The target is a VOC family protein from Actinomycetes.

Target sequence: MTLHDSKAFSGFAVKDLAAAKEFYGGLLGLRITDDGPLATLHLGGGRELLCYEQPTSTAASYTILNFPVADVDATVRELTDKGLRFERYAGMPQDEYGVMHDNGPTIAWFTDPSGNVLSIIATD

Starting minibinder sequence: SKINYFNVLVGMTPKEFKDFMKYLKKQLKKNGEKIPEKLIKQIEDAWFYLGKESLFQLLASASPMHFYIFFKYVKKFVLENKEVFKELLKKQ

Predicted starting complex, target first:
């Protein structure tokens, strides 16, 4: 039997699942299926991502979830107005909202309550 | 004006891309900056063999600092060779 037909699933850890549900479902506005000890994030394109609690987990240094959008500036402003703080990195040419222009795709990074790195990135 | 240098990167010819990657490695060494060698190899393979969407996803999934350093040098290389990239820059 190969893995070709396996109904594989993916997921990531958070330190506090209740805080994560408020962050991903509330602040970010994702649709969430809440199964008590687990939450499923419903992403665009029919994709699903499992979110589970591991209080001892450590966040990776790489970006684990990227949100392609048509207008990064507008999206970043909207999320900032909701209380999201975008990351600033020393030496990186980011504007007052944390957006980097005129480099690669326009992009801004943020973290969830567990320190997982996410991005808002331009589709074009 | 605002330019998305990813669009310039994917519009390079194979020769231009090879010249850029050689430039990148030289600049990283010169300036004491680090991008993991495995990631550099993966970027080369994605550009030559996997296509634009795979390359985009690979770069977007890097750490914020690796993303920044890589595109900083795409931009610098293109601006230092404006005549070579004149037509690509006009389309941005």
């Amino acid at each position: 039997m190969t893995l070709h037909d396996s109904k594989a699933f993916s997921g990531f850890a958070v330190k506090d699942l209740a805080a994560a549900k408020e962050f991903y479902g509330g602040l970010l506005g994702l649709r969430i299926t809440d199964d008590g000890p687990l939450a499923t994030l419903h992403l665009g394109g029919g994709r699903e991502l499992l979110c589970y609690e591991q209080p001892t987990s450590t966040a990776a240094s790489y970006t684990i979830l990227n949100f392609p959008v048509a207008d990064v500036d507008a999206t970043v402003r909207e999320l900032t107005d909701k209380g999201l703080r975008f990351e600033r990195y020393a030496g990186m040419p980011q504007d007052e909202y944390g957006v980097m222009h005129d480099n690669g795709p326009t992009i801004a990074w943020f973290t969830d309550p567990s320190g997982n790195v996410l991005s808002i990135i331009a589709t074009d | 004006s605002k330019i998305n240098y990813f669009n310039v990167l994917v519009g390079m010819t194979p020769k231009e891309f090879k010249d850029f990657m050689k430039y990148l490695k030289k600049q990283l060494k010169k300036n004491g900056e680090k991008i993991p060698e495995k990631l550099i190899k993966q970027i080369e393979d994605a550009w030559f063999y996997l296509g634009k969407e795979s390359l985009f996803q690979l770069l977007a999934s890097a750490s914020p600092m690796h993303f920044y350093i890589f595109f900083k040098y795409v931009k610098k290389f293109v601006l230092e060779n404006k005549e070579v990239f004149k037509e690509l820059l006009k389309k941005q």

Every structure and outcome here is a computer prediction, with nothing measured in the lab.

## Mutant 1

Where does changing the binder's Lys2 to Tyr land relative to the starting design? Above it in predicted binding. This loop residue gives up a hydrogen bond to target His101 but still lies against His101 and Asp102, which may suit a flat ring better than a flexible chain. The mutant becomes the parent, the best design so far and the base for further mutations.

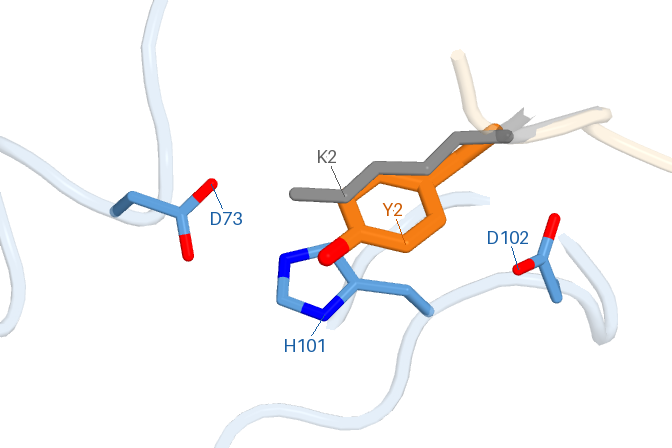
Lys2 to Tyr near target Asp73, His101 and Asp102, with the old side chain gray, the new one orange and target residues blue. Throughout, dashed lines are the polar contacts of just the one model drawn; some don't hold up in repeat predictions, and the text doesn't count them.

## Mutant 2

Is Pro64 to Tyr harmful or helpful to the complex? Very harmful, the prediction says. In helix 5, proline nestles against target Tyr89, Trp109 and Val117. Tyrosine trades Val117 for Met92, and binder Tyr68 loses its hydrogen bond to the target's Gly91 backbone. The large ring probably fits this hydrophobic patch poorly.

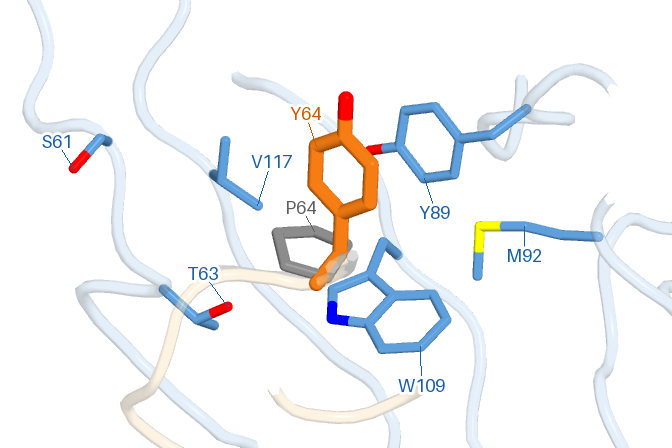
Pro64 to Tyr among target Tyr89, Met92, Trp109 and Val117.

## Mutant 3

Suppose we swap in Tyr5 to Ile and Phe71 to Tyr: is that an upgrade? No, a predicted downgrade. In helix 1, Tyr5 rests on target Asp102 and Asn103 and shares a backbone hydrogen bond with Asn103, whereas isoleucine only grazes Gly104. Position 71 keeps its partners, so suspicion falls on position 5, though neither mutation is tested alone.

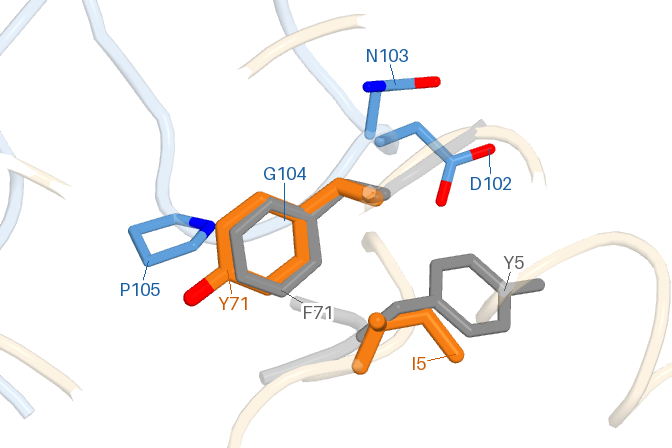
Tyr5 to Ile and Phe71 to Tyr beside target residues Asp102 to Pro105.

## Mutant 4

Does Lys41 to Glu cost anything? No, predicted binding holds about level. This helix 3 position makes no lasting target contact with either charge. The parent keeps lysine.

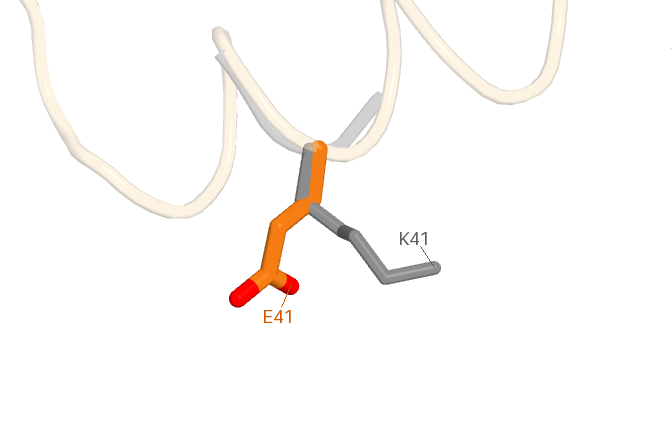
Lys41 to Glu, with no target residue near enough to draw.

## Mutant 5

Do Tyr2 to His, Ser63 to Gln and Tyr68 to Arg make a stronger binder? No, it is predicted to be weaker. His2 adds hydrogen bonds to target His101 and Asp102, and Gln63 adds one to target Ser61. However, binder Ala62 loses a backbone bond to target Thr63, and Arg68 lacks tyrosine's bond to target Gly91. Arginine's charge may also sit poorly among target Met92, Pro93 and Met100, but the three effects cannot be separated.

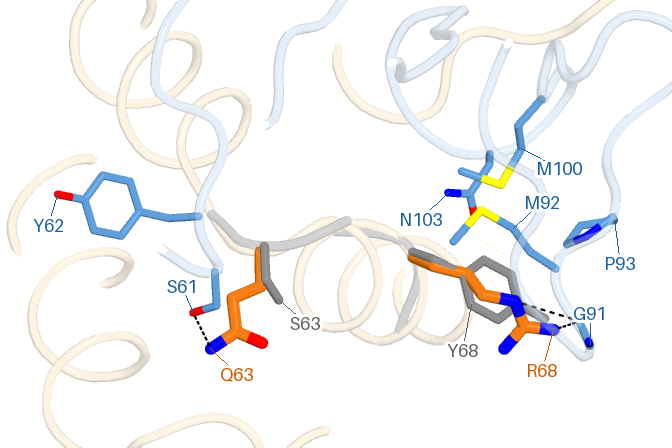
Ser63 to Gln and Tyr68 to Arg near target Ser61, Tyr62, Gly91, Met92 and Met100.

## Mutant 6

Is Met65 to Pro beneficial, detrimental or neutral? About neutral in the prediction, so the parent stays. Both residues merely brush the target near Met92, and the first turn of a helix often tolerates proline. Binder Tyr68 loses its bond to target Gly91 here too, which suggests that this bond is dispensable.

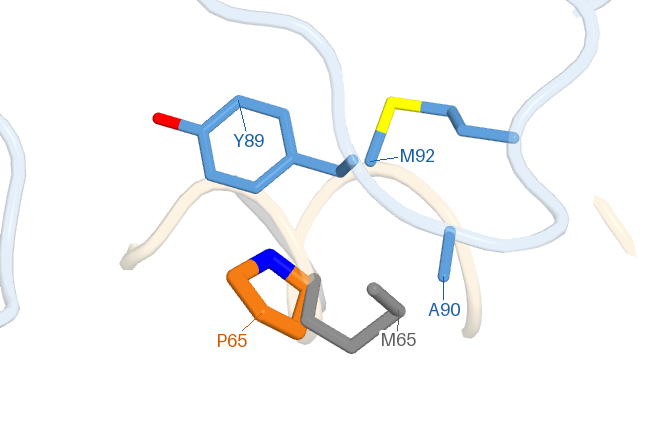
Met65 to Pro near target Tyr89, Ala90 and Met92.

## Mutant 7

Where do Pro14 to Lys, Lys41 to Glu and Leu50 to Glu land relative to the parent? Above it in predicted binding, and all three are carried forward. These positions in helices 2 and 3 have no stable contact with the target before or after, so contacts do not explain the gain. Since Glu41 alone is neutral, the other two mutations or the combination are likely responsible.

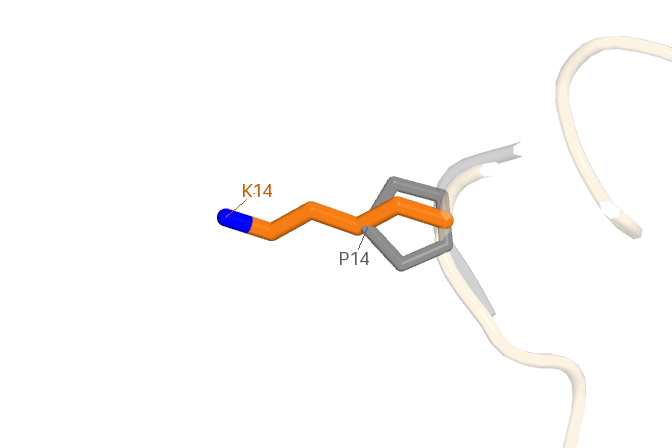
Pro14 to Lys, with no target residue within drawing range.

## Mutant 8

Does Pro64 to Met harm or help? It harms predicted binding. Methionine reaches the same target Tyr89, Trp109 and Val117, but backbone hydrogen bonds from binder Ser61 and Ala62 to target Thr63 disappear, as does the bond from Tyr68 to target Gly91. Proline's rigid ring may set the local backbone shape in a way that hydrophobicity alone cannot.

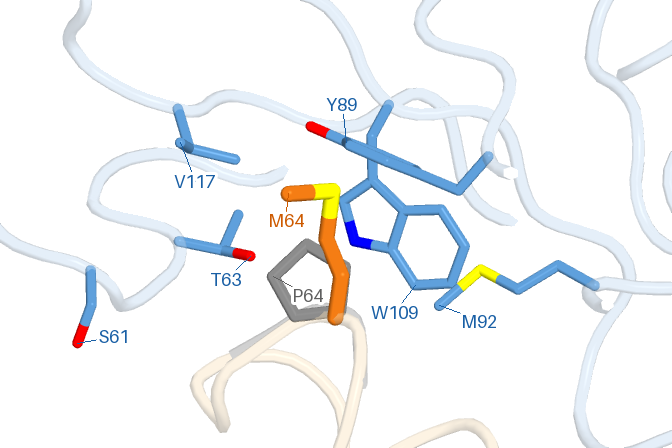
Pro64 to Met near target Thr63, Tyr89, Trp109 and Val117.

## Mutant 9

Would Phe6 to Leu with Gln57 to Glu be an upgrade? Yes, a predicted upgrade, and both join the parent. Leu6 in helix 1 keeps the contact with target Pro105, while position 57 in helix 4 stays off the interface. Binder Asn4 and Phe67 now reach target Gly104, although binder Ser61 loses its backbone bond to target Thr63. The smaller leucine may allow closer seating, but the pair shares the credit.

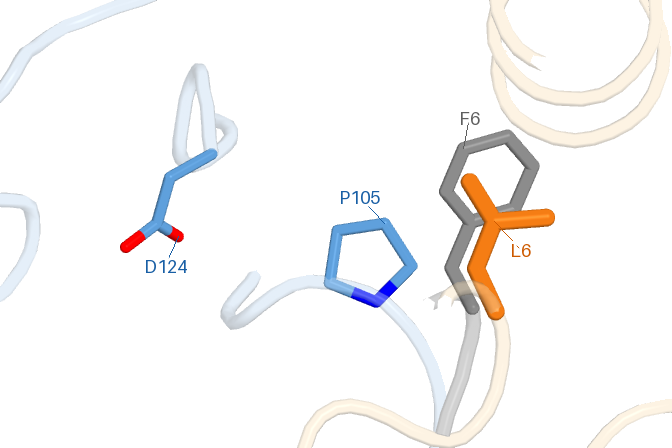
Phe6 to Leu beside target Pro105 and Asp124.

## Mutant 10

Do Tyr2 to Lys, Leu6 to Phe and Gln92 to Asn cost any binding? Yes, predicted binding drops. Two of these restore starting residues, and position 92, at the binder's tail, has no steady partner. Lys2 and Phe6 still meet the same target residues, but binder Asn4 slips off target Gly104. The result agrees with the earlier gains involving Tyr2 and Leu6.

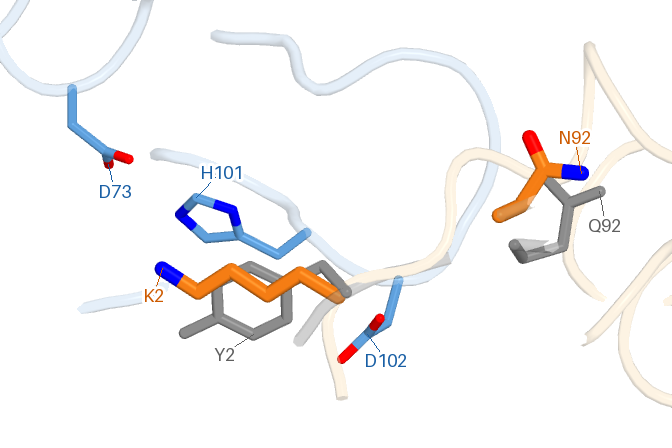
Tyr2 to Lys and Gln92 to Asn, with target Asp73, His101 and Asp102.

## Mutant 11

Is the binder stronger with Lys52 to Asn, Phe67 to Tyr and Tyr68 to Ile? No, weaker by prediction. In helix 5, Phe67 covers target Met100, Gly104, Pro105, Ile107 and Trp109. Tyr67 gains a hydrogen bond to the Pro105 backbone and touches Ile121, but leaves Met100. Ile68 gives up target Gly91 and Pro93 while reaching Trp109, and position 52 loses only a glancing contact. Rearranging this largely nonpolar cluster plausibly costs more than the new bond returns.

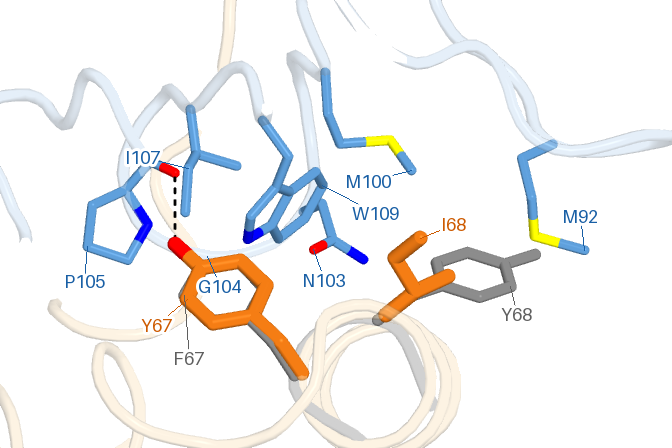
Phe67 to Tyr and Tyr68 to Ile among target Met92, Met100, Pro105, Ile107 and Trp109.

## Mutant 12

Are Asn7 to Phe and Phe67 to Met together beneficial, detrimental or neutral? Detrimental to predicted binding. Of phenylalanine's five target partners, Met67 keeps only Pro105 and Ile107, and binder Tyr68 loses a backbone bond to target Asn103. Position 7 goes from skimming target Asp124 to no steady contact. The missing ring at 67 is the likelier cause.

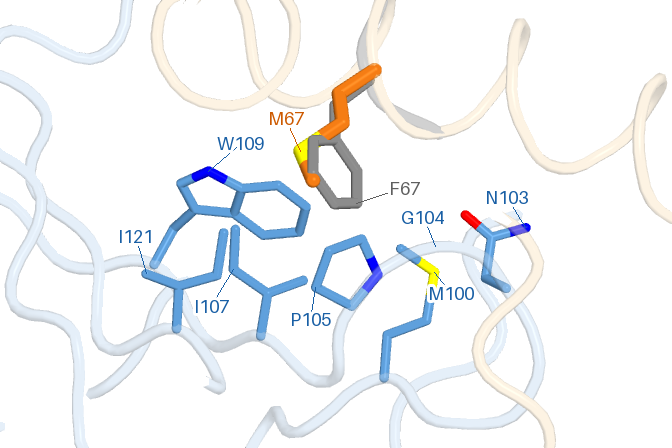
Phe67 to Met among target Met100, Gly104, Pro105, Ile107 and Trp109.

## Mutant 13

Where do Pro64 to Ile and Lys75 to Thr fall against the parent? Far below it in predicted binding. Ile64 keeps proline's partners and adds target Met92, yet binder Asn4 and Phe67 lose target Gly104. At 75, the short threonine loses lysine's hydrogen bond to the target's Asp102 backbone. Disturbing helix 5 at two anchor points may compound the damage.

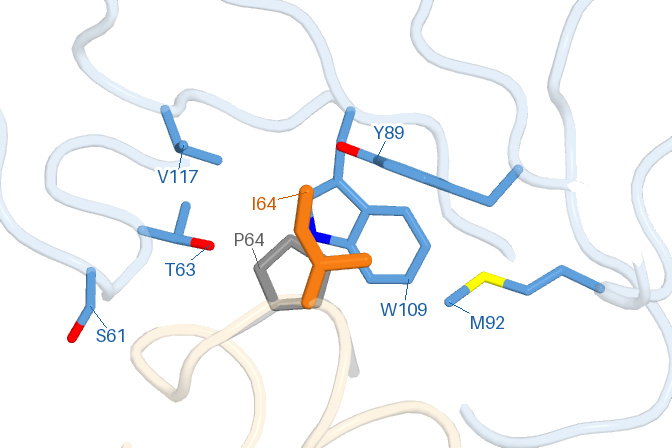
Pro64 to Ile near target Tyr89, Met92, Trp109 and Val117.

## Mutant 14

Are Lys52 to Met, Ser61 to Asn and Phe71 to Trp harmful or helpful? Harmful, as modelled. Met52 has no steady partner, while Asn61 gains hydrogen bonds to target Thr63 and Asn66. Trp71 covers target Asn103, Gly104 and Pro105 as before, but binder Ile3 loses its bond to target Asp102, and Asn4 leaves Gly104 and Pro105. The bulkier ring may be nudging the binder's N-terminal loop aside, though it is not tested alone.

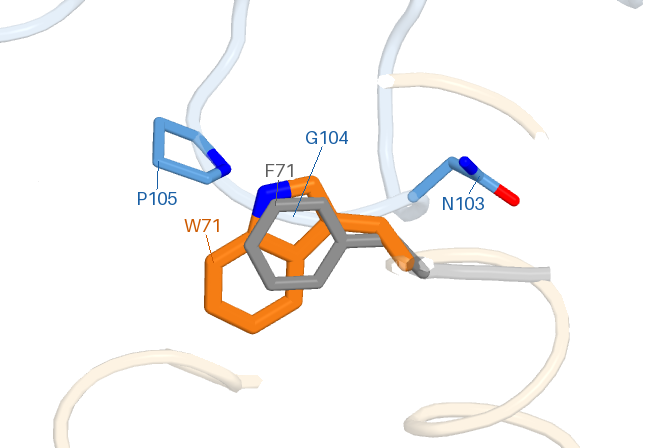
Phe71 to Trp against target Asn103, Gly104 and Pro105.

## Mutant 15

Suppose we make Tyr2 to Phe, Ile3 to Leu and Leu6 to Ala: is that an upgrade? No, a large predicted downgrade. Phe2 keeps target Asp102 but loses His101, and binder Phe67 trades target Gly104 for Ile121. Leu3 retains the backbone bond to target Asp102, and Ala6 still touches target Pro105, presumably with less surface. These modest contact changes do not fully explain so large a drop.

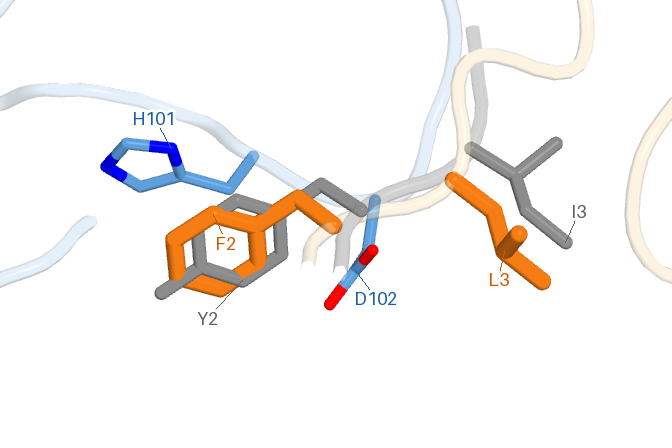
Tyr2 to Phe and Ile3 to Leu beside target His101 and Asp102.

## Mutant 16

Does Asn4 to Phe cost anything? Yes, a great deal of predicted binding. Asparagine tucks against target Gly104 and Pro105 and hydrogen bonds to the Asp124 backbone, whereas phenylalanine finds no stable partner. Binder Tyr2 moves from target His101 and Asp102 to Thr106 and Ala122, and Ile3 loses its bond to Asp102. A small polar side chain seems to hold this whole loop in position.

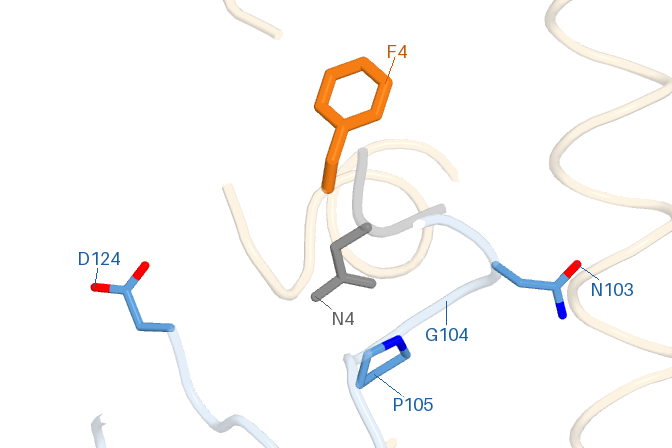
Asn4 to Phe near target Asn103, Gly104, Pro105 and Asp124.

## Mutant 17

Do Ala60 to Leu and Ser63 to Leu give a stronger binder? No, a much weaker one is predicted. Both small residues only skim the target. Leu60 presses on target Asn66 and Ile121, and Leu63 on target Ser61, but binder Ala62 between them loses a backbone bond to target Thr63. The added bulk probably hinders close approach where helix 4 turns toward helix 5.

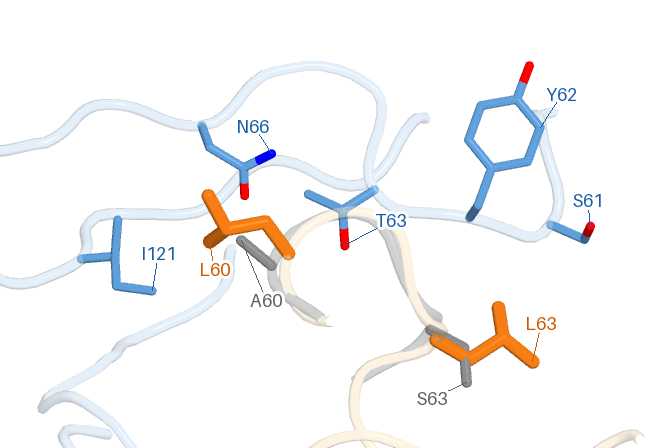
Ala60 to Leu and Ser63 to Leu near target Ser61, Tyr62, Thr63, Asn66 and Ile121.

## Mutant 18

Is Ala62 to Ser beneficial, detrimental or neutral? Roughly neutral for predicted binding, and the parent keeps alanine. This loop residue holds target Thr63 through backbone hydrogen bonds, which serine preserves equally well.

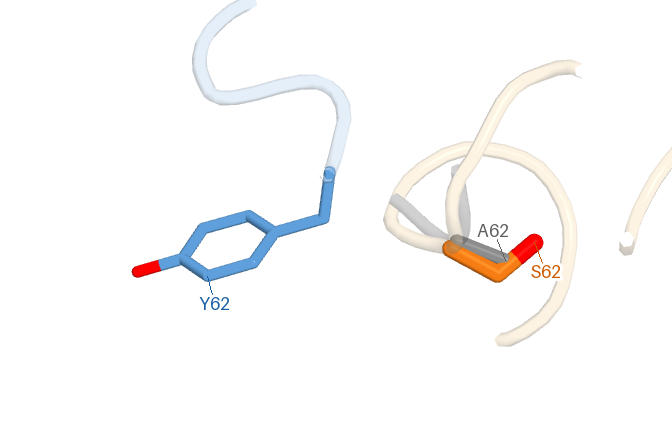
Ala62 to Ser beside target Tyr62.

## Mutant 19

Where do Tyr2 to Arg and Pro64 to Gly land relative to the parent? Far below it in the prediction. Arg2 gains a salt bridge to target Asp73 and a hydrogen bond to His101. Gly64, however, abandons target Tyr89 and Val117 and only brushes Met92 and Trp109. Losing proline's packing and rigidity is the likelier cause, in line with the other replacements at 64.

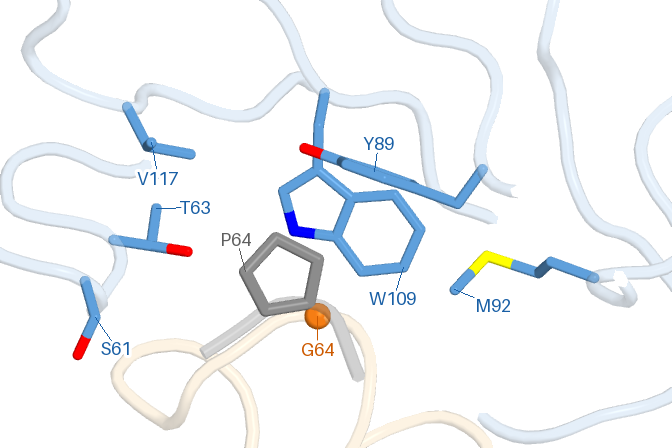
Pro64 to Gly near target Tyr89, Met92, Trp109 and Val117.

## What the predictions favor

The best design overall is mutant 9, which carries Lys2 to Tyr, Phe6 to Leu, Pro14 to Lys, Lys41 to Glu, Leu50 to Glu and Gln57 to Glu. It is predicted to bind far better than the starting design, with a confidently modelled interface.

Final sequence: SYINYLNVLVGMTKKEFKDFMKYLKKQLKKNGEKIPEKLIEQIEDAWFYEGKESLFELLASASPMHFYIFFKYVKKFVLENKEVFKELLKKQ

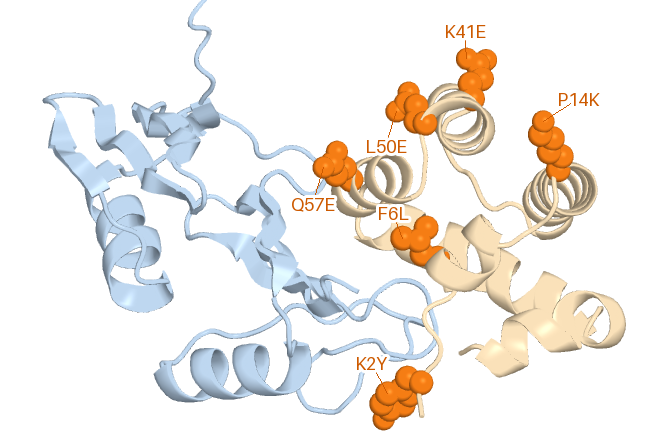
The final complex, with the target pale blue, the binder pale orange and side chains that differ from the start as orange spheres.

The predictions favor a binder whose helix 5 covers the target's hydrophobic surface. That means a compact, rigid Pro64 against target Tyr89, Trp109 and Val117, Phe67 across Met100, Pro105, Ile107 and Trp109, and Tyr68 on Met92, Pro93 and Met100. Phe71 lies on target Asn103 to Pro105, and the long Lys75 reaches the Asp102 backbone. Binder Phe56, never mutated, adds contact with target Pro105 and Ile121.

The binder's N-terminus grips the target loop from His101 to Pro105. The favored set is aromatic Tyr2 and Tyr5, a small polar Asn4, a medium-sized hydrophobic Leu6 and a backbone bond from Ile3. Small residues at binder positions 60, 62 and 63 appear to leave room for backbone bonding to target Thr63, and charged residues are accepted away from the interface.

The predictions argue against replacing Pro64, putting a large ring at position 4, or adding bulk around 60 and 63. The preferences at 5, 6, 60, 63, 67, 68, 71 and 75 are less certain, because they come from combined mutations. Extra hydrogen bonds or a salt bridge do not rescue predicted binding in the mutants that also disturb these close fits.